The target was a histidine kinase from Lysobacter, or possibly a single domain of that protein. Its site was a largely helical surface on which methionine and small side chains lay among polar and charged ones.

Target sequence: MSVPLDDATERQWRHGLRNELNVITMAVSTALAMLDHGAEPERIREHLKRAEAGCKRCRTMVMDPRDAAEHP

The binder was an antibody Fv with this starting sequence: VH: EVQLVQSGAEVKKPGESLKISCKGSGYNFGYGFLGWVRQMPGKGLEWMGIILIYRSISRYSPSFQGQVTISADKSISTAYLQWSSLKASDTAMYYCARDLKDSDDFGEFKYWGQGTLVTVSS VL: QSVLTQPPSVSGAPGQRVTISCTGSSSNIGDDDYVHWYQQLPGTAPKLLIYGNKNRPSGVPDRFSGSKSGTSASLAITGLQSEDEADYYCQSADTWTYLAVFGGGTKLTVL

Residues are numbered sequentially along each chain. The prefixes H: and L: mark the binder's heavy and light chains, and unprefixed residues belong to the target. All structures and binding effects came from computation, not from measurement.

In the starting model, H:Phe33, H:Leu52, H:Ile57 and H:Arg59 gathered around the target's Met26, while H:Tyr31 and H:Tyr54 met His37 farther along the helix. From the third light-chain loop, CDR-L3, L:Thr95, L:Trp96 and L:Tyr98 all reached Arg50. Each mutant was built on, and compared with, the best design so far, called the working design.

The first mutant, H:Phe33Tyr/H:Lys110Asp, was predicted to improve binding. In CDR-H1, H:Phe33 had rested against Met26 and Thr30. Tyrosine kept the methionine contact and hydrogen-bonded to Thr30, suiting a spot where nonpolar and hydroxyl-bearing side chains met. H:Ile50 also gained contact with Met26, and H:Lys101 with Met34. Position H:110 in CDR-H3 made no steady contact before or after, but neither swap was tested alone, so the credit could not be divided. Both entered the working design.

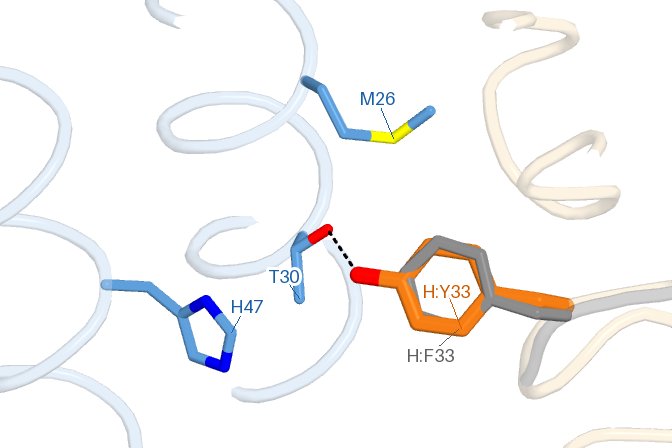
H:Phe33Tyr is shown near Met26, Thr30 and His47, with the old side chain gray, the new one orange and target residues blue. These views use one predicted model apiece and draw its polar contacts as dashes; a bond that most other predictions lack is treated as absent in the text.

For H:Arg59Ser/L:Trp96Phe, the predicted effect was strongly negative. H:Arg59 in CDR-H2 had hydrogen-bonded to Asn19 and lain along Asn22 and Met26, while L:Trp96 had covered Arg50 and Ala53. Both replacements were smaller and may have fallen short of these partners, but the mutant could not be placed reliably on the target. It was set aside.

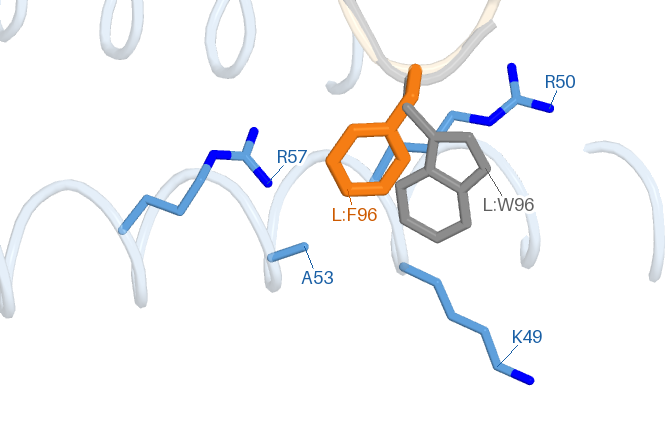
L:Trp96Phe is shown beside Lys49, Arg50, Ala53 and Arg57.

H:Ile50Phe/H:Tyr54Met, a pair in CDR-H2, was computed to be unfavorable and was not kept. H:Phe50 touched Met26 as isoleucine had. H:Met54 still met Ala33 and His37 but, having no hydroxyl, gave up the tyrosine's hydrogen bond to Asp36. H:Arg59 also lost its packing against Asn22 and Met26. Either the missing bond or crowding by the new ring could have been responsible.

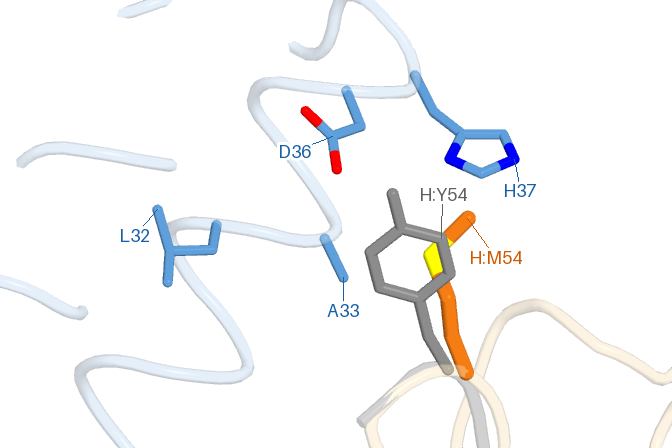
H:Tyr54Met is shown with Leu32, Ala33, Asp36 and His37.

The single swap L:Trp96Gln was predicted to impair binding severely. Where the broad indole ring had lain against Arg50 and Ala53, glutamine only grazed Val23 and Arg50, and neighboring L:Thr95 lost a hydrogen bond to Arg50. A looser hold around that arginine was a plausible cause in this background. The working design was unchanged.

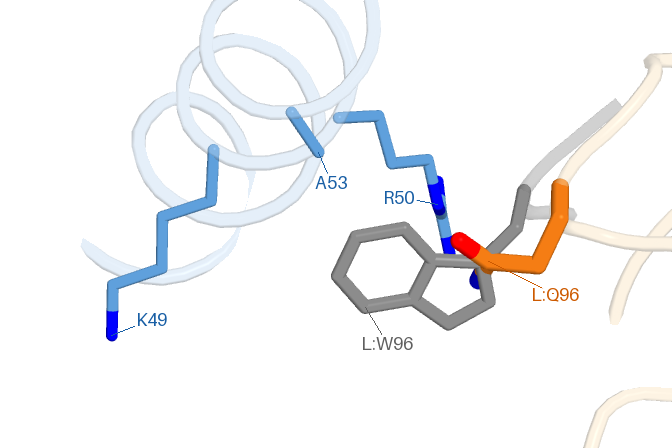
L:Trp96Gln is shown near Lys49, Arg50 and Ala53.

L:Tyr98Gly was computed to be highly unfavorable and was dropped. The tyrosine had fitted against Val23, Met26, Ala27 and His47 while hydrogen-bonding to the histidine, thereby linking two stretches of the target. Glycine offered no side chain for either task, and no dependable model of the complex emerged.

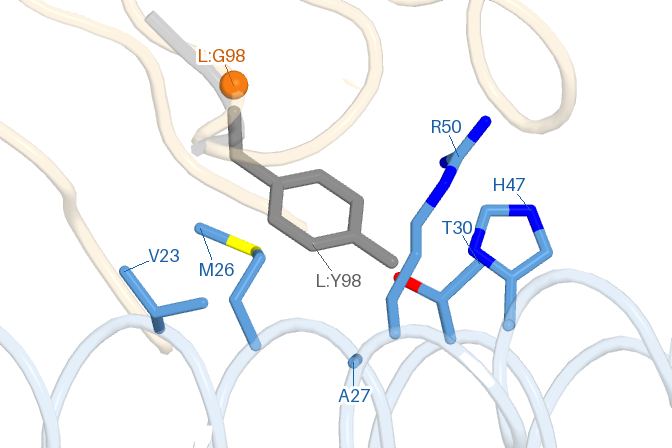
L:Tyr98Gly is shown among Val23, Met26, Ala27, Thr30, His47 and Arg50.

At the same position, L:Tyr98Asp had a strongly negative predicted effect and was rejected. Aspartate would have brought a short, charged group to the largely nonpolar patch that the ring had covered. That mismatch remained an inference, because the bound arrangement was uncertain.

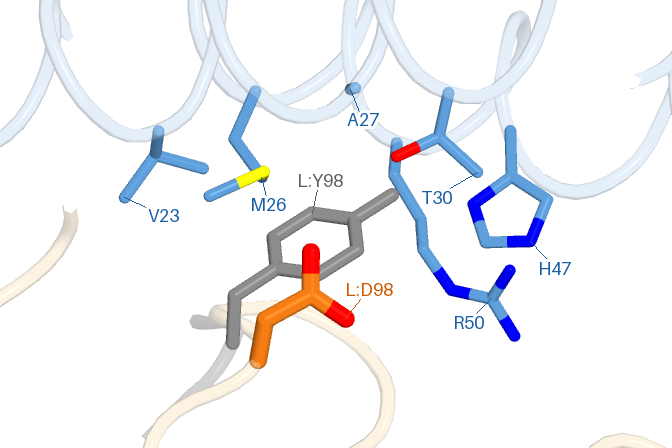
L:Tyr98Asp is overlaid on the earlier design's pose, near Val23, Met26, Ala27 and His47.

H:Ser103His/L:Trp96Gln was computed to be favorable. In CDR-H3, H:Ser103 had made a backbone hydrogen bond to Arg43, which the histidine merely brushed. L:Gln96 lacked the tryptophan's Ala53 contact but rested against Arg50. Elsewhere, H:Asp105 gained a salt bridge to Arg50 and H:Tyr31 reached Ala33, although some heavy-chain packing on Met26 was lost.

Since the glutamine swap alone had been very unfavorable in the same working design, the histidine made the difference between the two mutants. Its own contact was too light to explain this, and it may have acted by repositioning its loop. Both swaps were carried forward.

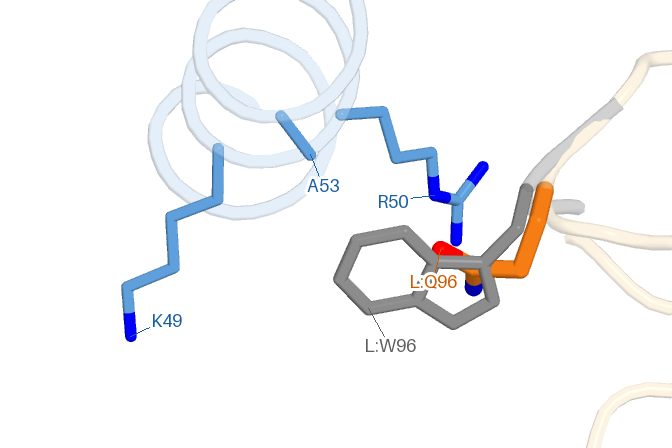
L:Trp96Gln is shown with Lys49, Arg50 and Ala53.

L:Tyr34Glu/L:Tyr98Phe was predicted to impair binding greatly and was discarded. Position L:34 in CDR-L1 had no steady target contact with either side chain. L:Phe98 lacked the hydrogen bond to His47 and, as the binder shifted, lay against Asn22, Thr25 and Met26. H:Tyr31 and H:Tyr54 both lost His37. The missing hydroxyl may have allowed the shift, though the glutamate could also have contributed.

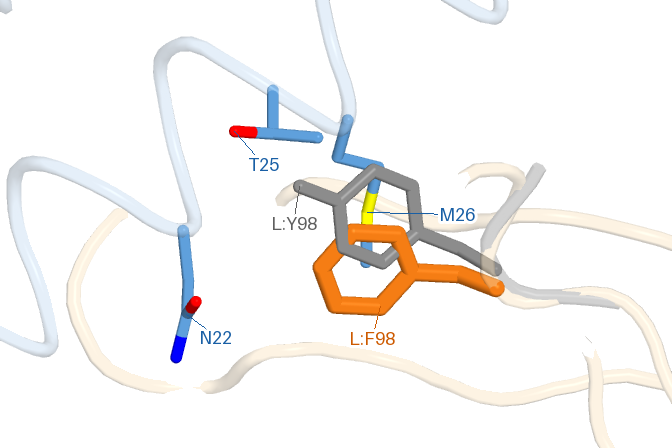
L:Tyr98Phe is shown near Asn22, Thr25 and Met26, with the old binder overlaid on the new pose.

The predicted effect of L:Thr95Ile/L:Tyr98Phe was strongly negative. Isoleucine packed against His47 and Arg50 in place of the threonine's backbone hydrogen bond to Arg50. Phenylalanine touched Val23, Met26 and Ala27 but no longer held His47, and the binder again shifted. Nonpolar contact apparently could not replace the directional bonds, and neither swap was kept.

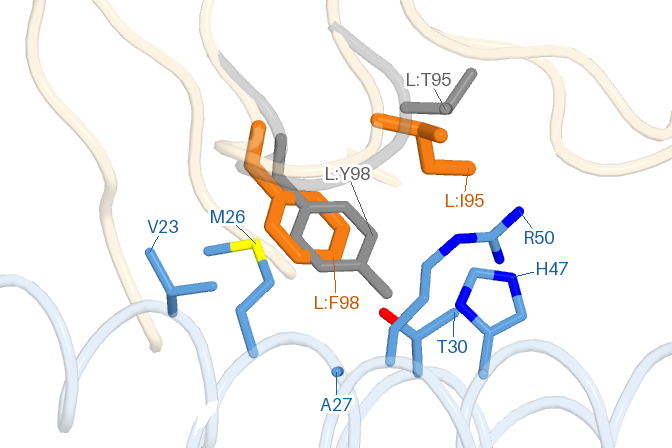
L:Thr95Ile/L:Tyr98Phe is shown with Val23, Met26, Ala27, His47 and Arg50.

On its own, L:Tyr98Phe was computed to be highly unfavorable. Only the hydroxyl had been removed, yet the binder could no longer be positioned with confidence. This pointed to the His47 hydrogen bond as an anchor and suggested that the swap could have accounted for both preceding results. The working design retained tyrosine.

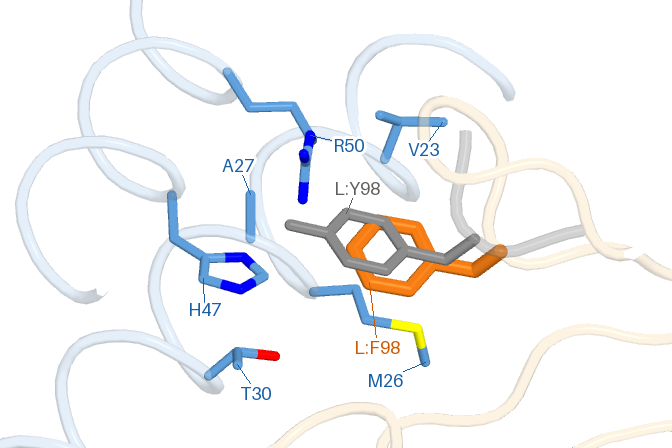
L:Tyr98Phe is shown among Val23, Met26, Ala27, Thr30, His47 and Arg50.

L:Thr97Asp/L:Tyr98Asn was predicted to impair binding severely and was set aside. L:Thr97 had only skimmed Val23, so the tyrosine had much more to lose. Asparagine can form hydrogen bonds, but it probably lacked the reach and surface of the ring. No reliable complex was obtained, and the role of the added charge stayed unresolved.

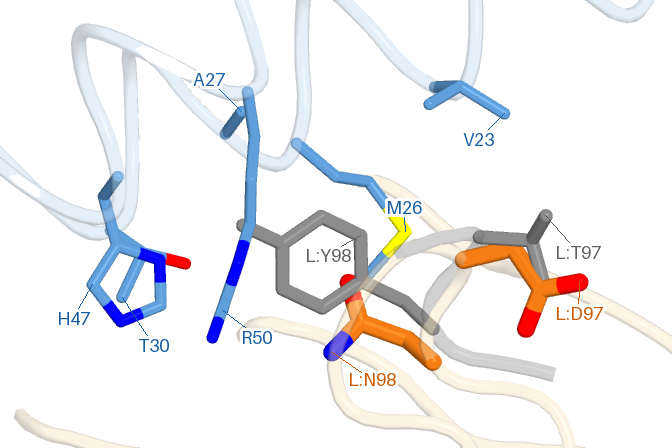
L:Thr97Asp/L:Tyr98Asn is shown near Val23, Met26, Ala27, His47 and Arg50.

For H:Lys101Tyr/H:Asp102Trp, the predicted effect was essentially neutral. Both original CDR-H3 residues had made backbone hydrogen bonds to Arg43. The tyrosine instead lay against Ala33 and Met34 and hydrogen-bonded to His37, while the tryptophan made only glancing contact with Met34 and His37. H:Tyr33, H:Ile50 and H:Leu52 regained Met26, but the H:Asp105 salt bridge disappeared. Gains and losses seemed to cancel, and the working design stood.

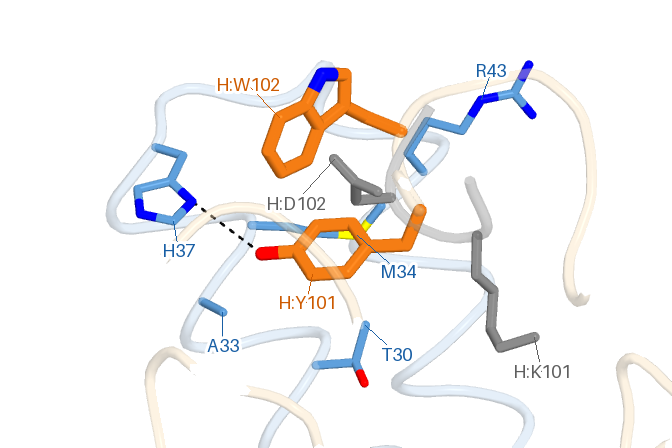
H:Lys101Tyr/H:Asp102Trp is shown with Thr30, Ala33, Met34, His37 and Arg43.

H:Arg59His/L:Tyr98Leu was computed to be very unfavorable and was not retained. Histidine was probably too short to reproduce the arginine's bond to Asn19, and leucine had no polar group for His47. Without a trustworthy bound model the effects could not be separated, although losing the tyrosine may have sufficed.

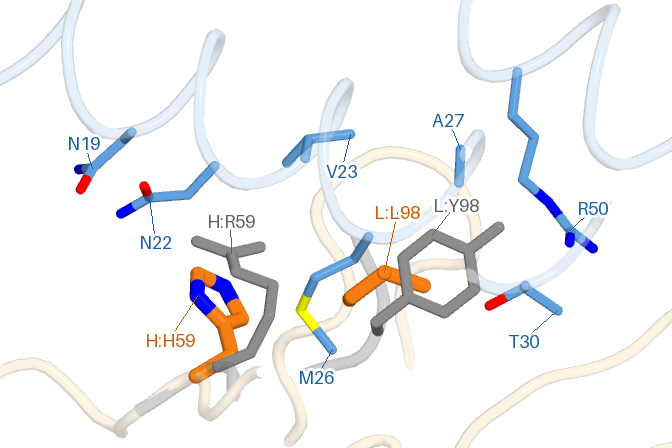
H:Arg59His/L:Tyr98Leu is shown near Asn19, Asn22, Met26, Ala27 and Arg50.

In CDR-H2, H:Arg55Gln had a strongly negative predicted effect and was rejected. Glutamine touched Ser29 just as arginine had, so the local contact did not explain the result. Its neighbors changed, however: H:Leu52 lost Ala33, H:Ile57 lost Ser29, and H:Tyr54 exchanged His37 for Leu32. Arginine may have helped seat the whole loop along the helix.

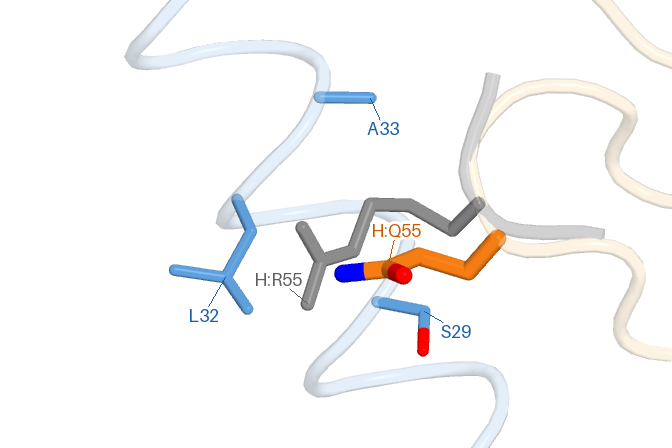
H:Arg55Gln is shown beside Ser29, Leu32 and Ala33.

The mutant H:Asp105Tyr/L:Thr95Glu was predicted to impair binding greatly. H:Asp105 had paired with Arg50 despite the like charge of nearby Glu46, whereas tyrosine found no steady partner. L:Glu95 kept the backbone bond to Arg50 and added both packing and a salt bridge of its own. Arg50 thus still had an acidic partner, and the contacts did not account for so large a penalty. Both swaps were dropped.

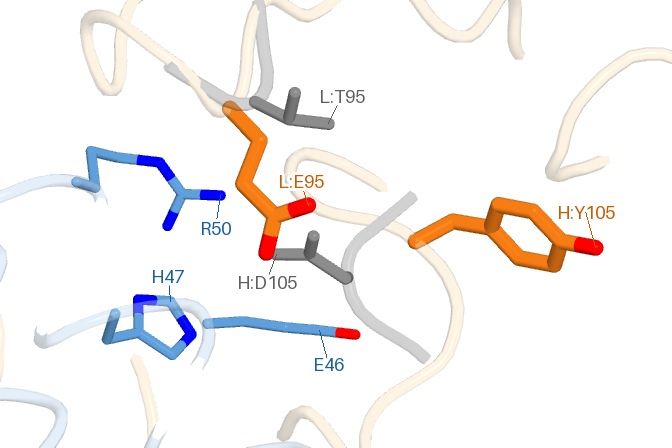
H:Asp105Tyr/L:Thr95Glu is shown with Glu46, His47 and Arg50.

L:Gln96Tyr was computed to be highly unfavorable. The ring kept the Arg50 contact and reached Ala53, much as tryptophan once had. Across the interface, some Met26 packing returned, but H:Leu52 lost Ala33, H:Ile57 lost Ser29, and H:Asp102 lost its backbone bond to Arg43. In this background, the bulkier side chain may have disturbed the fit of the heavy chain. Glutamine stayed.

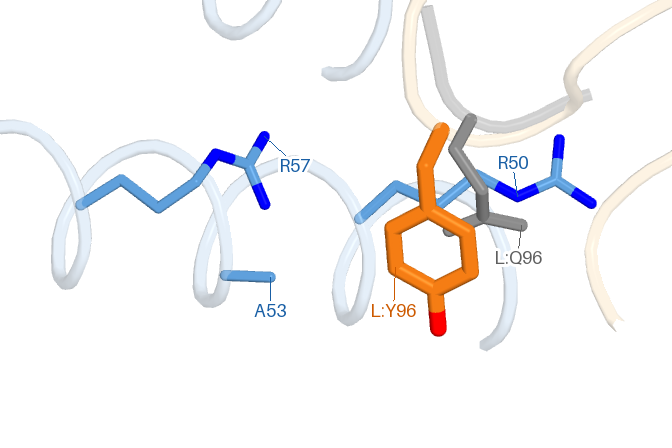
L:Gln96Tyr is shown near Arg50, Ala53 and Arg57.

The predicted effect of H:Arg55Lys was negative, and the swap was not kept. Lysine preserved the charge and the Ser29 contact, yet H:Leu52, H:Tyr54 and H:Ile57 lost the same partners as with glutamine. The milder penalty suggested that charge or length helped, while arginine's flat guanidinium group supplied something more.

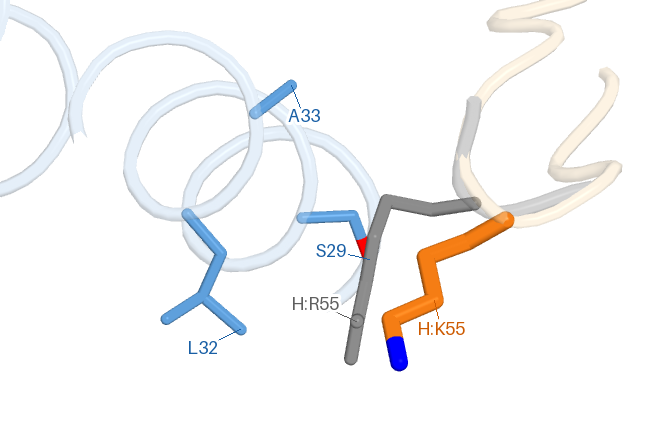
H:Arg55Lys is shown beside Ser29, Leu32 and Ala33.

H:Phe29Asp, in CDR-H1, was predicted to improve binding. Neither side chain made steady contact with the target, but nearby H:Tyr31 gained packing against Met34 and Ala39 and a hydrogen bond to Arg43, while H:Arg59 lost Met26. Replacing a bulky hydrophobic residue with a small charged one probably let the loop present its tyrosine differently. The swap joined the working design.

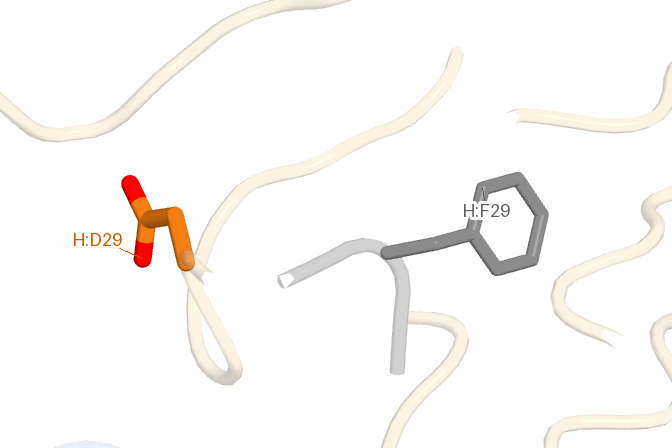
H:Phe29Asp is shown with the old binder overlaid on the new pose.

This mutant was the best of the series. It differed from the start by H:Phe29Asp/H:Phe33Tyr/H:Ser103His/H:Lys110Asp/L:Trp96Gln, a combination computed to be strongly favorable, and its interface was modelled with confidence.

Final sequence: VH: EVQLVQSGAEVKKPGESLKISCKGSGYNDGYGYLGWVRQMPGKGLEWMGIILIYRSISRYSPSFQGQVTISADKSISTAYLQWSSLKASDTAMYYCARDLKDHDDFGEFDYWGQGTLVTVSS VL: QSVLTQPPSVSGAPGQRVTISCTGSSSNIGDDDYVHWYQQLPGTAPKLLIYGNKNRPSGVPDRFSGSKSGTSASLAITGLQSEDEADYYCQSADTQTYLAVFGGGTKLTVL

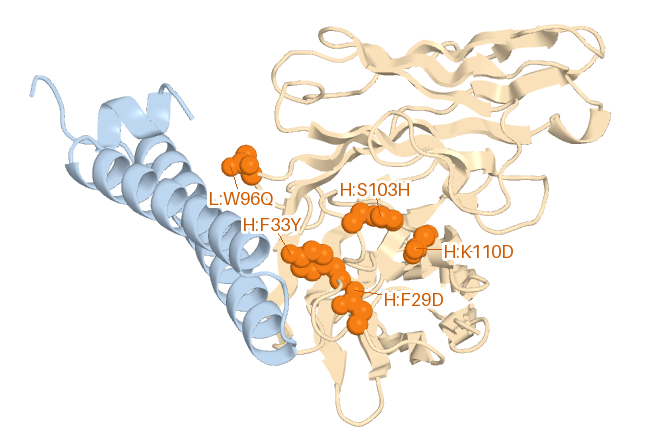
The whole final complex is shown with the target pale blue, the binder pale orange and side chains that differ from the start as orange spheres.

Taken together, the predictions favored a binder that covered this target's nonpolar patches with tyrosines able to hydrogen-bond to adjacent polar residues. The clearest case was L:Tyr98, which lay against Val23, Met26, Ala27 and Arg50 and bonded to His47. H:Tyr33 similarly combined Met26 packing with a bond to Thr30, H:Tyr54 covered Ala33 and His37 while bonding to Asp36, and H:Tyr31 linked Met34 and His37 with Arg43.

Around these rings, the favored design placed aliphatic side chains at H:50, H:52 and H:57 along the helix, with arginine at H:55 and another, never swapped alone, at H:59 beside Asn19. Backbone hydrogen bonds from H:101, H:103 and L:95 held Arg43 and Arg50. The predictions also preferred aspartate to phenylalanine at H:29, outside the contact surface, and favored glutamine at L:96 only together with histidine at H:103. They argued against replacing L:Tyr98, even with phenylalanine, against glutamine or lysine at H:55, against tyrosine in place of L:Gln96, and against the paired swap that moved Arg50's acidic partner from H:105 to L:95.